# Designing a minibinder for a Halalkalicoccus TrmB-domain protein

The target is the transcription regulator TrmB N-terminal domain-containing protein from Halalkalicoccus.

Target sequence: MNEKKEYMSNAGRKPRVTDDELIDTIRQLTDTNENIVVTTPEITDELPIAQRSVYDRLIKLNDEERVQKKKVGARAIVWWVNADE

Starting binder: SKRKQIEQLQRAIKIIDRLIKRAPPSGGGGDDPDDPYGSVPFKSMSKKDLRKLKKEFRKDIKELKASS

Backbone model:
Amino acid sequence: MNEKKEYMSNAGRKPRVTDDELIDTIRQLTDTNENIVVTTPEITDELPIAQRSVYDRLIKLNDEERVQKKKVGARAIVWWVNADE
Amino acid sequence: SKRKQIEQLQRAIKIIDRLIKRAPPSGGGGDDPDDPYGSVPFKSMSKKDLRKLKKEFRKDIKELKASS
């Protein structure tokens, strides 16, 4: 329900975080050998938007196959971006 | 680049094996009813959750190899 920001496209109504910035955040966090995957709170800590907004954006990006996801246990989800060629 | 994706998942499994040695047996993640979307850093996940993740990544690798 928060697509209104994109719909009202003027300088003051752009999303604070773009899809590309979100994907780049995941890549940066996973660049170390010890952070191959990340969780929603870890991503949220790097961005100026609420955790629910991060999660909703990650779900959309996963639907578009731009971000990979694996649900673990009852409520844990890990995210990553597939390595390029 | 299925080869690169397989290598990525294999590296994740090696890290998971390291983390399992020091991880709590259970209850490290997914216990907060106010955070249904993932509540702990990857390095803080429980042995139980890490073992499940390892199994899922092994399955993903098998499927990637079968599709090539």
């Amino acid at each position: 329900m928060n697509e209104k920001k994109e719909y009202m496209s003027n300088a003051g109504r752009k999303p604070r975080v773009t899809d590309d910035e979100l994907i780049d955040t995941i890549r940066q966090l996973t660049d170390t050998n010890e952070n191959i995957v990340v969780t929603t709170p870890e991503i949220t800590d790097e961005l100026p938007i609420a955790q629910r907004s991060v999660y909703d954006r990650l779900i959309k990006l996963n639907d578009e196959e731009r971000v990979q996801k694996k649900k673990v246990g009852a409520r844990a989800i890990v995210w990553w971006v597939n390595a390029d060629e | 680049s299925k080869r690169k994706q397989i290598e990525q998942l294999q590296r994740a499994i090696k890290i998971i094996d390291r983390l399992i040695k020091r991880a709590p047996p259970s209850g490290g993640g997914g216990d907060d009813p106010d955070d249904p979307y993932g509540s702990v850093p990857f390095k803080s996940m429980s042995k139980k959750d890490l073992r499940k993740l390892k199994k899922e990544f092994r399955k993903d690798i098998k499927e990637l190899k079968a599709s090539s």

All structures and binding outcomes here are computed predictions, not laboratory measurements.

## Round 1

Problem: With the starting binder as the baseline, what happens to binding if we make Q8->S and F42->M?

Solution: Predicted binding gets much weaker, so the baseline stays. In the binder's first helix, Q8 hydrogen-bonds to the backbone of target V81 and A83, whereas the shorter serine only grazes target I36. Loop residue M42 keeps the phenylalanine's contacts, making serine the likelier culprit.

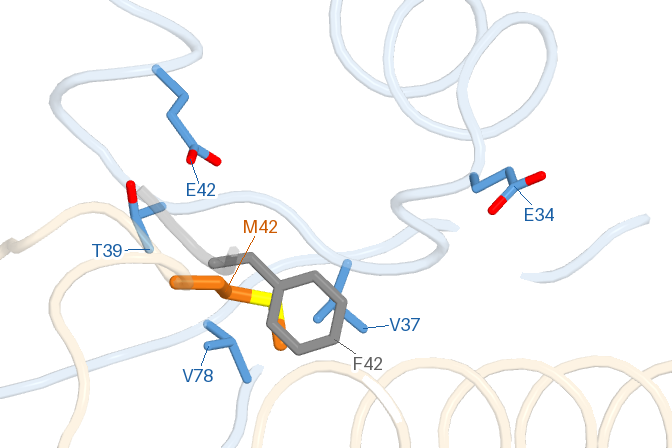
F42->M near target V37, T39 and E42, with the old side chain gray, the new orange and target residues blue. Throughout, dashed lines are the polar contacts of just the one model drawn; a bond that most other predictions lack is treated as absent in the text.

## Round 2

Problem: Would you keep or drop a variant with K43->N and F57->L?

Solution: Drop it; predicted binding suffers. F57, in the binder's second helix, rests against target V37 and W80, while leucine only brushes W80, suggesting that this hydrophobic patch needs the larger ring. Loop position 43 stays peripheral.

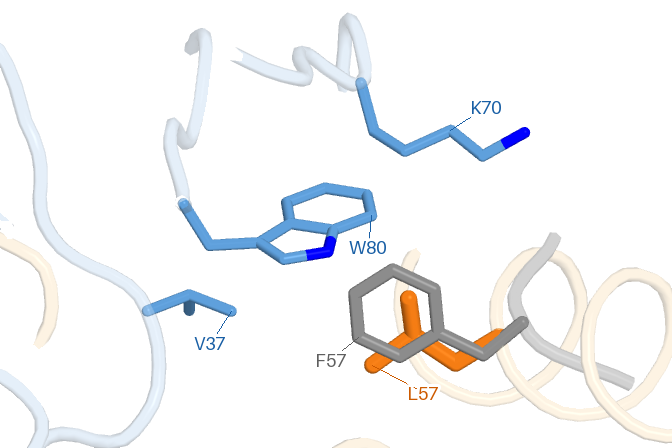
F57->L near target V37, K70 and W80.

## Round 3

Problem: Do K4->R and Y37->H weaken binding?

Solution: No, predicted binding looks unaffected, and the baseline stays. Binder position 4 merely skims target A83 and D84 either way. In the loop, histidine keeps the tyrosine's contact with target Y55 but loses R52, which appears dispensable here.

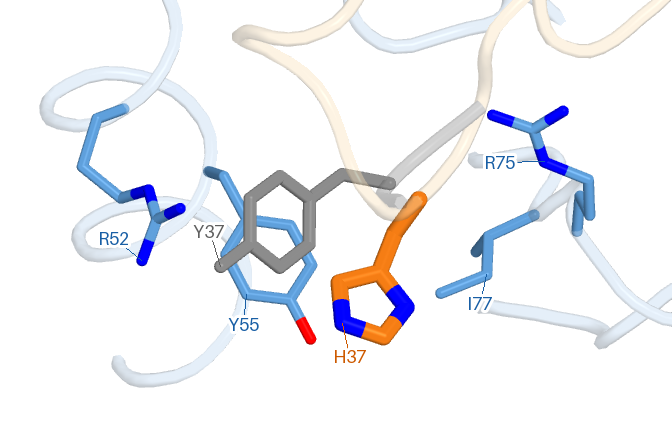
Y37->H near target R52 and Y55.

## Round 4

Problem: Should a variant with Q8->N and D60->P bind worse than the baseline?

Solution: Yes, far worse by prediction, and it has no reliable modelled placement. Asparagine shortens the binder's reach toward target V81 and A83. Proline removes the charge that pairs with target K70 and may distort the second helix. Either could be responsible.

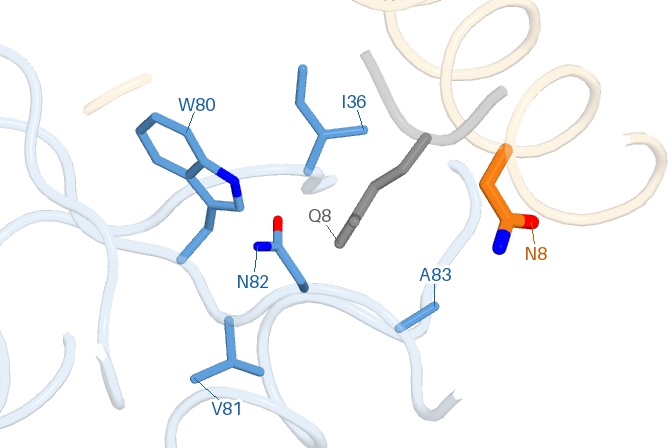
Q8->N near target V81, N82 and A83.

## Round 5

Problem: Would a variant with Q5->W and P41->F outcompete the baseline?

Solution: No, it is predicted to lose badly. Binder position 5 shifts from target N82 to I36 and W80, while the new loop phenylalanine adds target P41. Binder Q8 loses its hydrogen bonds, so the added bulk may displace the first helix.

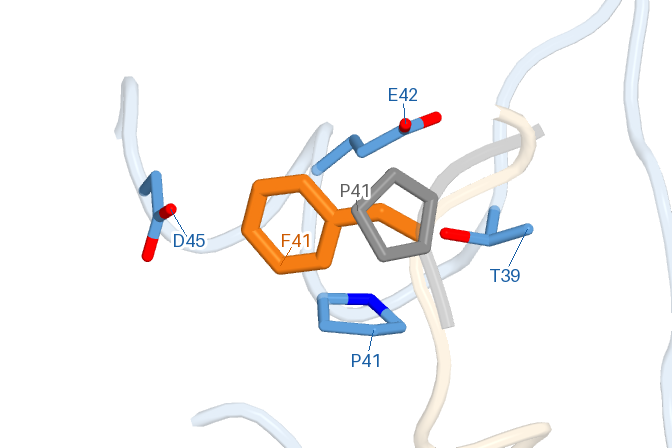
P41->F near target P41 and E42.

## Round 6

Problem: What happens to binding with I15->F and Y37->P?

Solution: Predicted binding improves, and this becomes the baseline. The first helix's F15 keeps target E34 and trades I36 for N35 and V37, plausibly covering more surface. Proline retains target Y55 and may stiffen the loop, where binder P36 now also meets Y55 and D31 reaches target R75. Neither replacement can be credited alone.

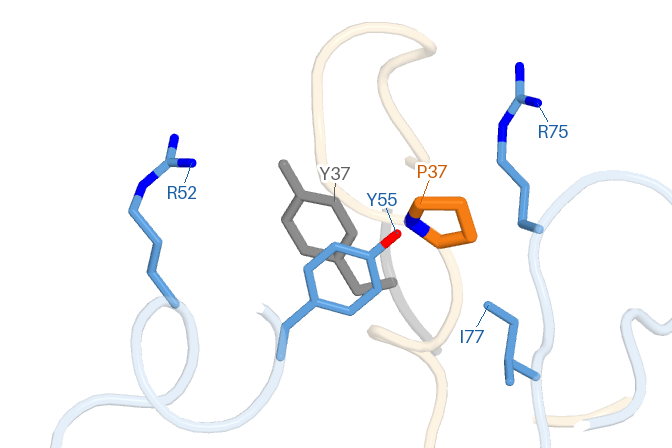
Y37->P near target R52, Y55 and R75.

## Round 7

Problem: Would you keep or drop a variant with A12->W and P33->Y?

Solution: Drop it; modelled binding weakens. Tryptophan adds target V37 and W80 to alanine's contact with I36, but binder L9 loses target W80 and F15 loses target E34. The large ring probably crowds its helix neighbours. Loop position 33 only grazes target R75 either way.

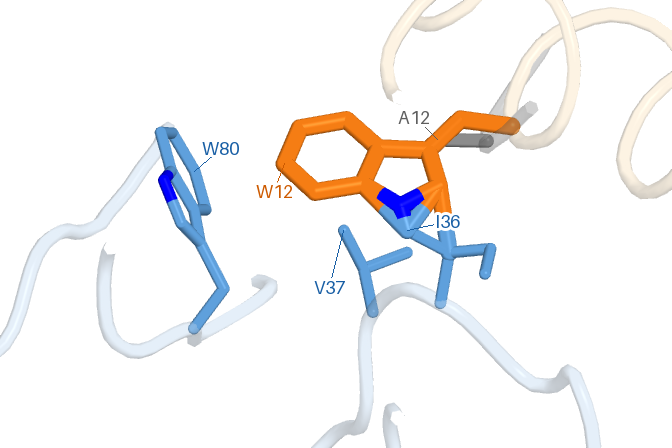
A12->W near target I36, V37 and W80.

## Round 8

Problem: Do Q5->T and P37->W weaken binding?

Solution: Yes, the prediction is weaker. The shorter threonine largely withdraws from target N82. Tryptophan spreads from target Y55 onto K71, A74, R75 and I77, but that extra surface may not repay losing N82 or the proline's rigidity.

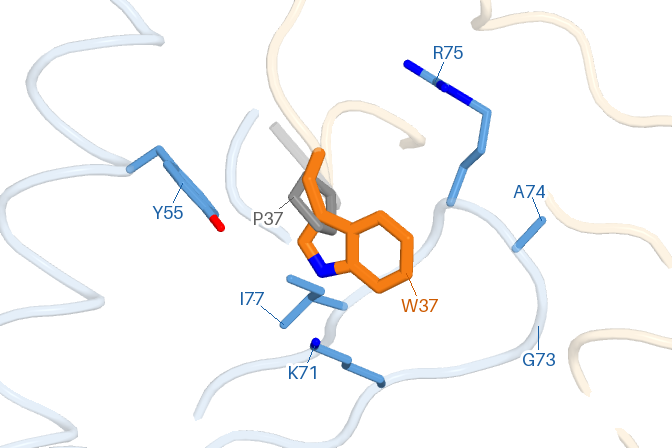
P37->W near target Y55, K71, R75 and I77.

## Round 9

Problem: Should a variant with F15->I and E56->Q bind worse than the baseline?

Solution: Yes, it is expected to. Isoleucine returns to target E34 and I36, giving up N35 and V37. Glutamine, in the second helix, still touches target K70 but lacks the complementary charge. Both losses could matter.

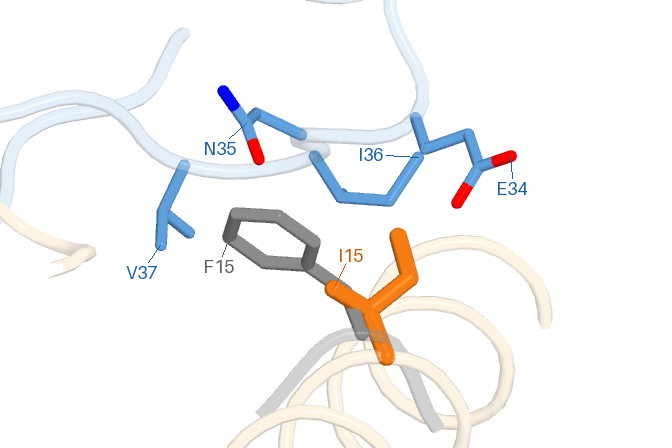
F15->I near target E34, N35, I36 and V37.

## Round 10

Problem: Would a variant with Q8->H and D31->E outcompete the baseline?

Solution: Probably not; they are evenly matched in prediction, so the baseline stays. Histidine abandons target V81 to A83, instead hydrogen-bonding to the I36 backbone and touching W80. The longer loop glutamate forms a salt bridge with target R75. These new contacts may offset the lost ones.

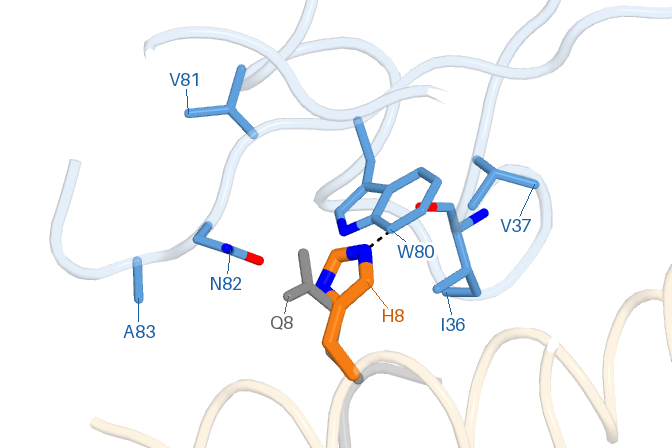
Q8->H near target I36, W80, V81 and A83.

## Round 11

Problem: What happens to binding with G38->Q and D49->S?

Solution: Predicted binding gets weaker. Glutamine keeps glycine's backbone hydrogen bond to target R75 and reaches T40, Y55 and I77, but binder P36 and P37 lose Y55, suggesting that a side chain here displaces the loop. In the second helix, serine loosens the contact with target V72.

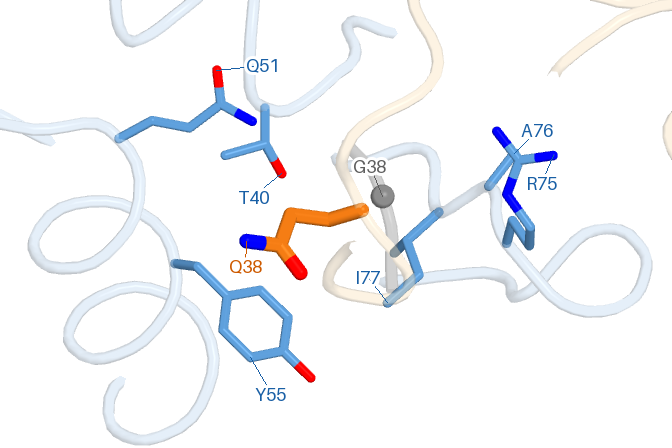
G38->Q near target T40, Y55, R75 and I77.

## Round 12

Problem: Would you keep or drop a variant with K4->R and L9->Y?

Solution: Keep it as the new baseline; predicted binding improves. Tyrosine preserves leucine's contact with target W80 and adds a hydrogen bond to N82, suiting a site with aromatic and polar neighbours. It is the likelier contributor, since R4 only skims target A83 and belonged to the neutral pair in round 3.

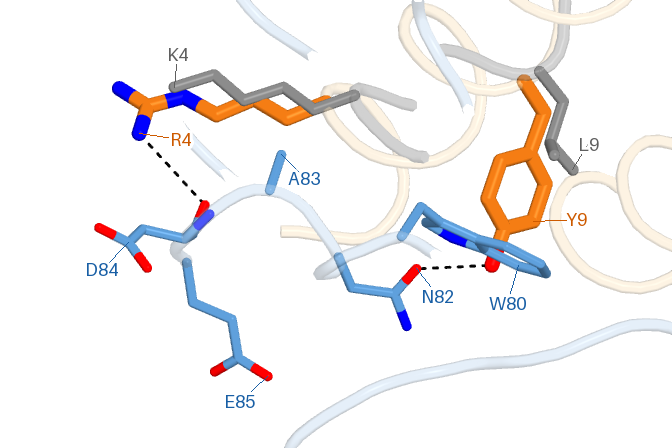
L9->Y and K4->R near target W80, N82 and A83.

## Round 13

Problem: Do M45->K and F57->Y weaken binding?

Solution: Yes, predicted binding falls sharply, and the variant cannot be placed with confidence. Lysine brings charge where the loop methionine meets nonpolar target V72 and A76. Tyrosine adds a hydroxyl to the ring lying against target V37, K70 and W80. Burying either polar group could be costly.

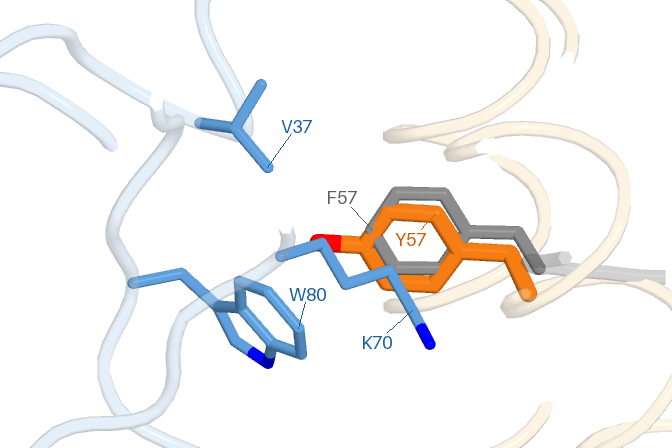
F57->Y, superimposed on the baseline's pose, near target V37, K70 and W80.

## Round 14

Problem: Should a variant with R4->K and D35->N bind worse than the baseline?

Solution: Yes, by prediction it should. Lysine stays peripheral, and the loop asparagine keeps the backbone hydrogen bond to target R75, so the replaced residues' contacts explain little. Binder P36 does lose target Q51 and Y55, hinting at a shifted loop.

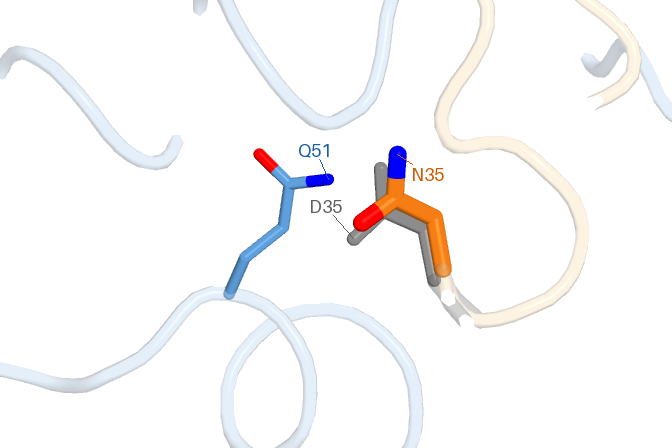
D35->N near target Q51.

## Round 15

Problem: Would a variant with F15->L and D60->A outcompete the baseline?

Solution: No, it is expected to lose by a wide margin. Leucine holds target E34 to I36 but misses V37, and alanine removes the salt bridge to target K70. Binder M45 also leaves target V72 and A76. Round 4 likewise suggests that D60 matters, though neither round isolates it.

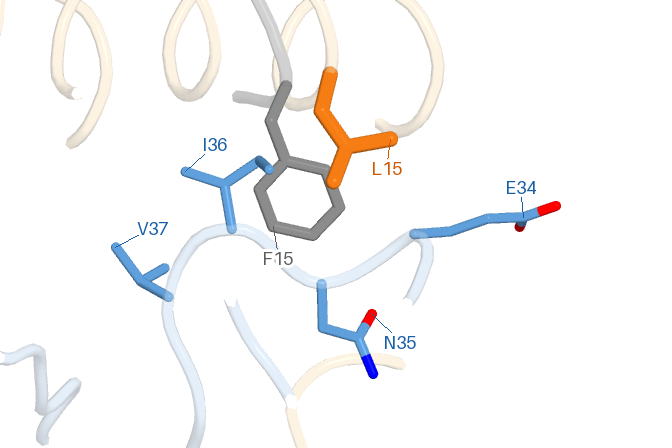
F15->L near target E34, N35, I36 and V37.

## Round 16

Problem: What happens to binding with Q5->R and M45->A?

Solution: Modelled binding weakens. Arginine keeps target N82 and gains a salt bridge to D84, but alanine loses target A76 and scarcely reaches V72. Binder D31 also parts from target R75. The lost loop contacts probably outweigh the new charge pair.

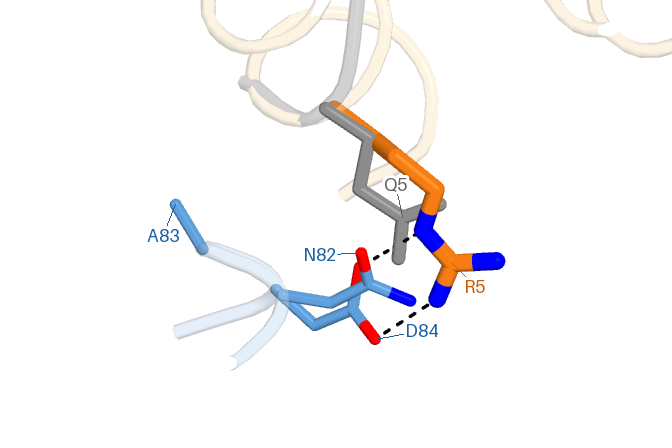
Q5->R near target N82, A83 and D84.

## Round 17

Problem: Would you keep or drop a variant with Y9->H and M45->V?

Solution: Drop it; predicted binding suffers. Histidine retains target W80 but loses the hydrogen bond to N82. Valine only brushes target V72 and A76, and the loop rearranges, again separating binder D31 from target R75. Both side chains may be too short.

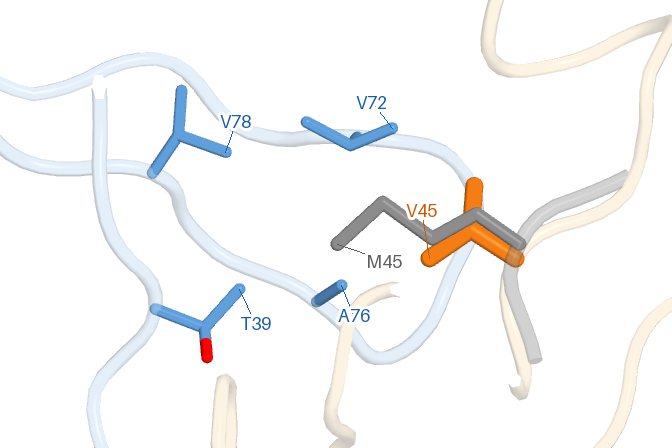
M45->V near target V72, A76 and V78.

## Round 18

Problem: Do Q8->K and F42->A weaken binding?

Solution: Yes, according to the prediction. Lysine keeps the hydrogen bond to target V81 and gains a salt bridge to target D31, but leaves N82 and A83. Alanine forfeits the ring's packing against target V37, V38, T39, E42 and V78, plausibly the greater loss.

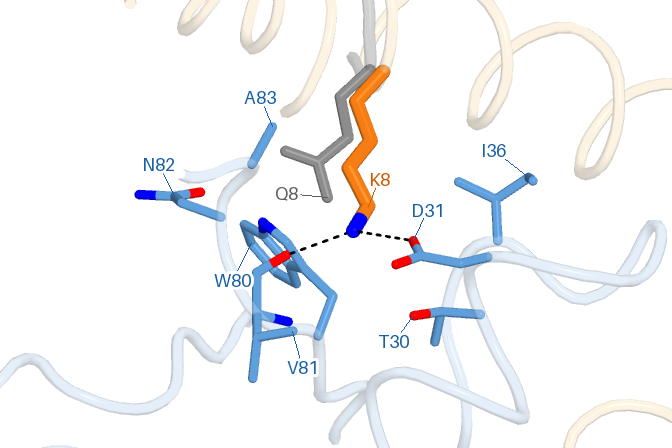
Q8->K near target D31, I36, V81 and A83.

## The best design and what the target wants

The best predicted binder comes from round 12 and carries K4->R, L9->Y, I15->F and Y37->P. Its modelled interface is confident.

Final binder: SKRRQIEQYQRAIKFIDRLIKRAPPSGGGGDDPDDPPGSVPFKSMSKKDLRKLKKEFRKDIKELKASS

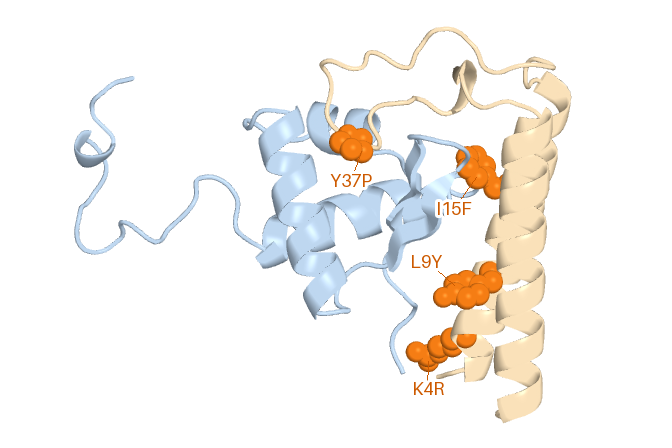
The final complex, target pale blue and binder pale orange, with side chains that differ from the start as orange spheres.

Because replacements came in pairs, preferences at individual positions are inferences. In the binder's first helix, the predictions favor Y9 bridging target W80 and N82, a small residue at 12, and F15 spanning target E34 to V37. Position 8 suits a polar side chain with enough reach, such as glutamine or possibly histidine.

In the binder's loop, they favor an acid at 31 facing target R75, proline at 37 against target Y55, and glycine at 38. Large nonpolar side chains suit 42 and 45, with F42 against target V37 and V78, and M45 against V72 and A76. In the second helix, they favor F57 against target V37 and W80, with acidic E56 and D60 beside target K70.

They argue against tryptophan at binder positions 5, 12 and 37, short side chains at 8, 42 and 45, added polarity at 45 and 57, and removing the charge at 60.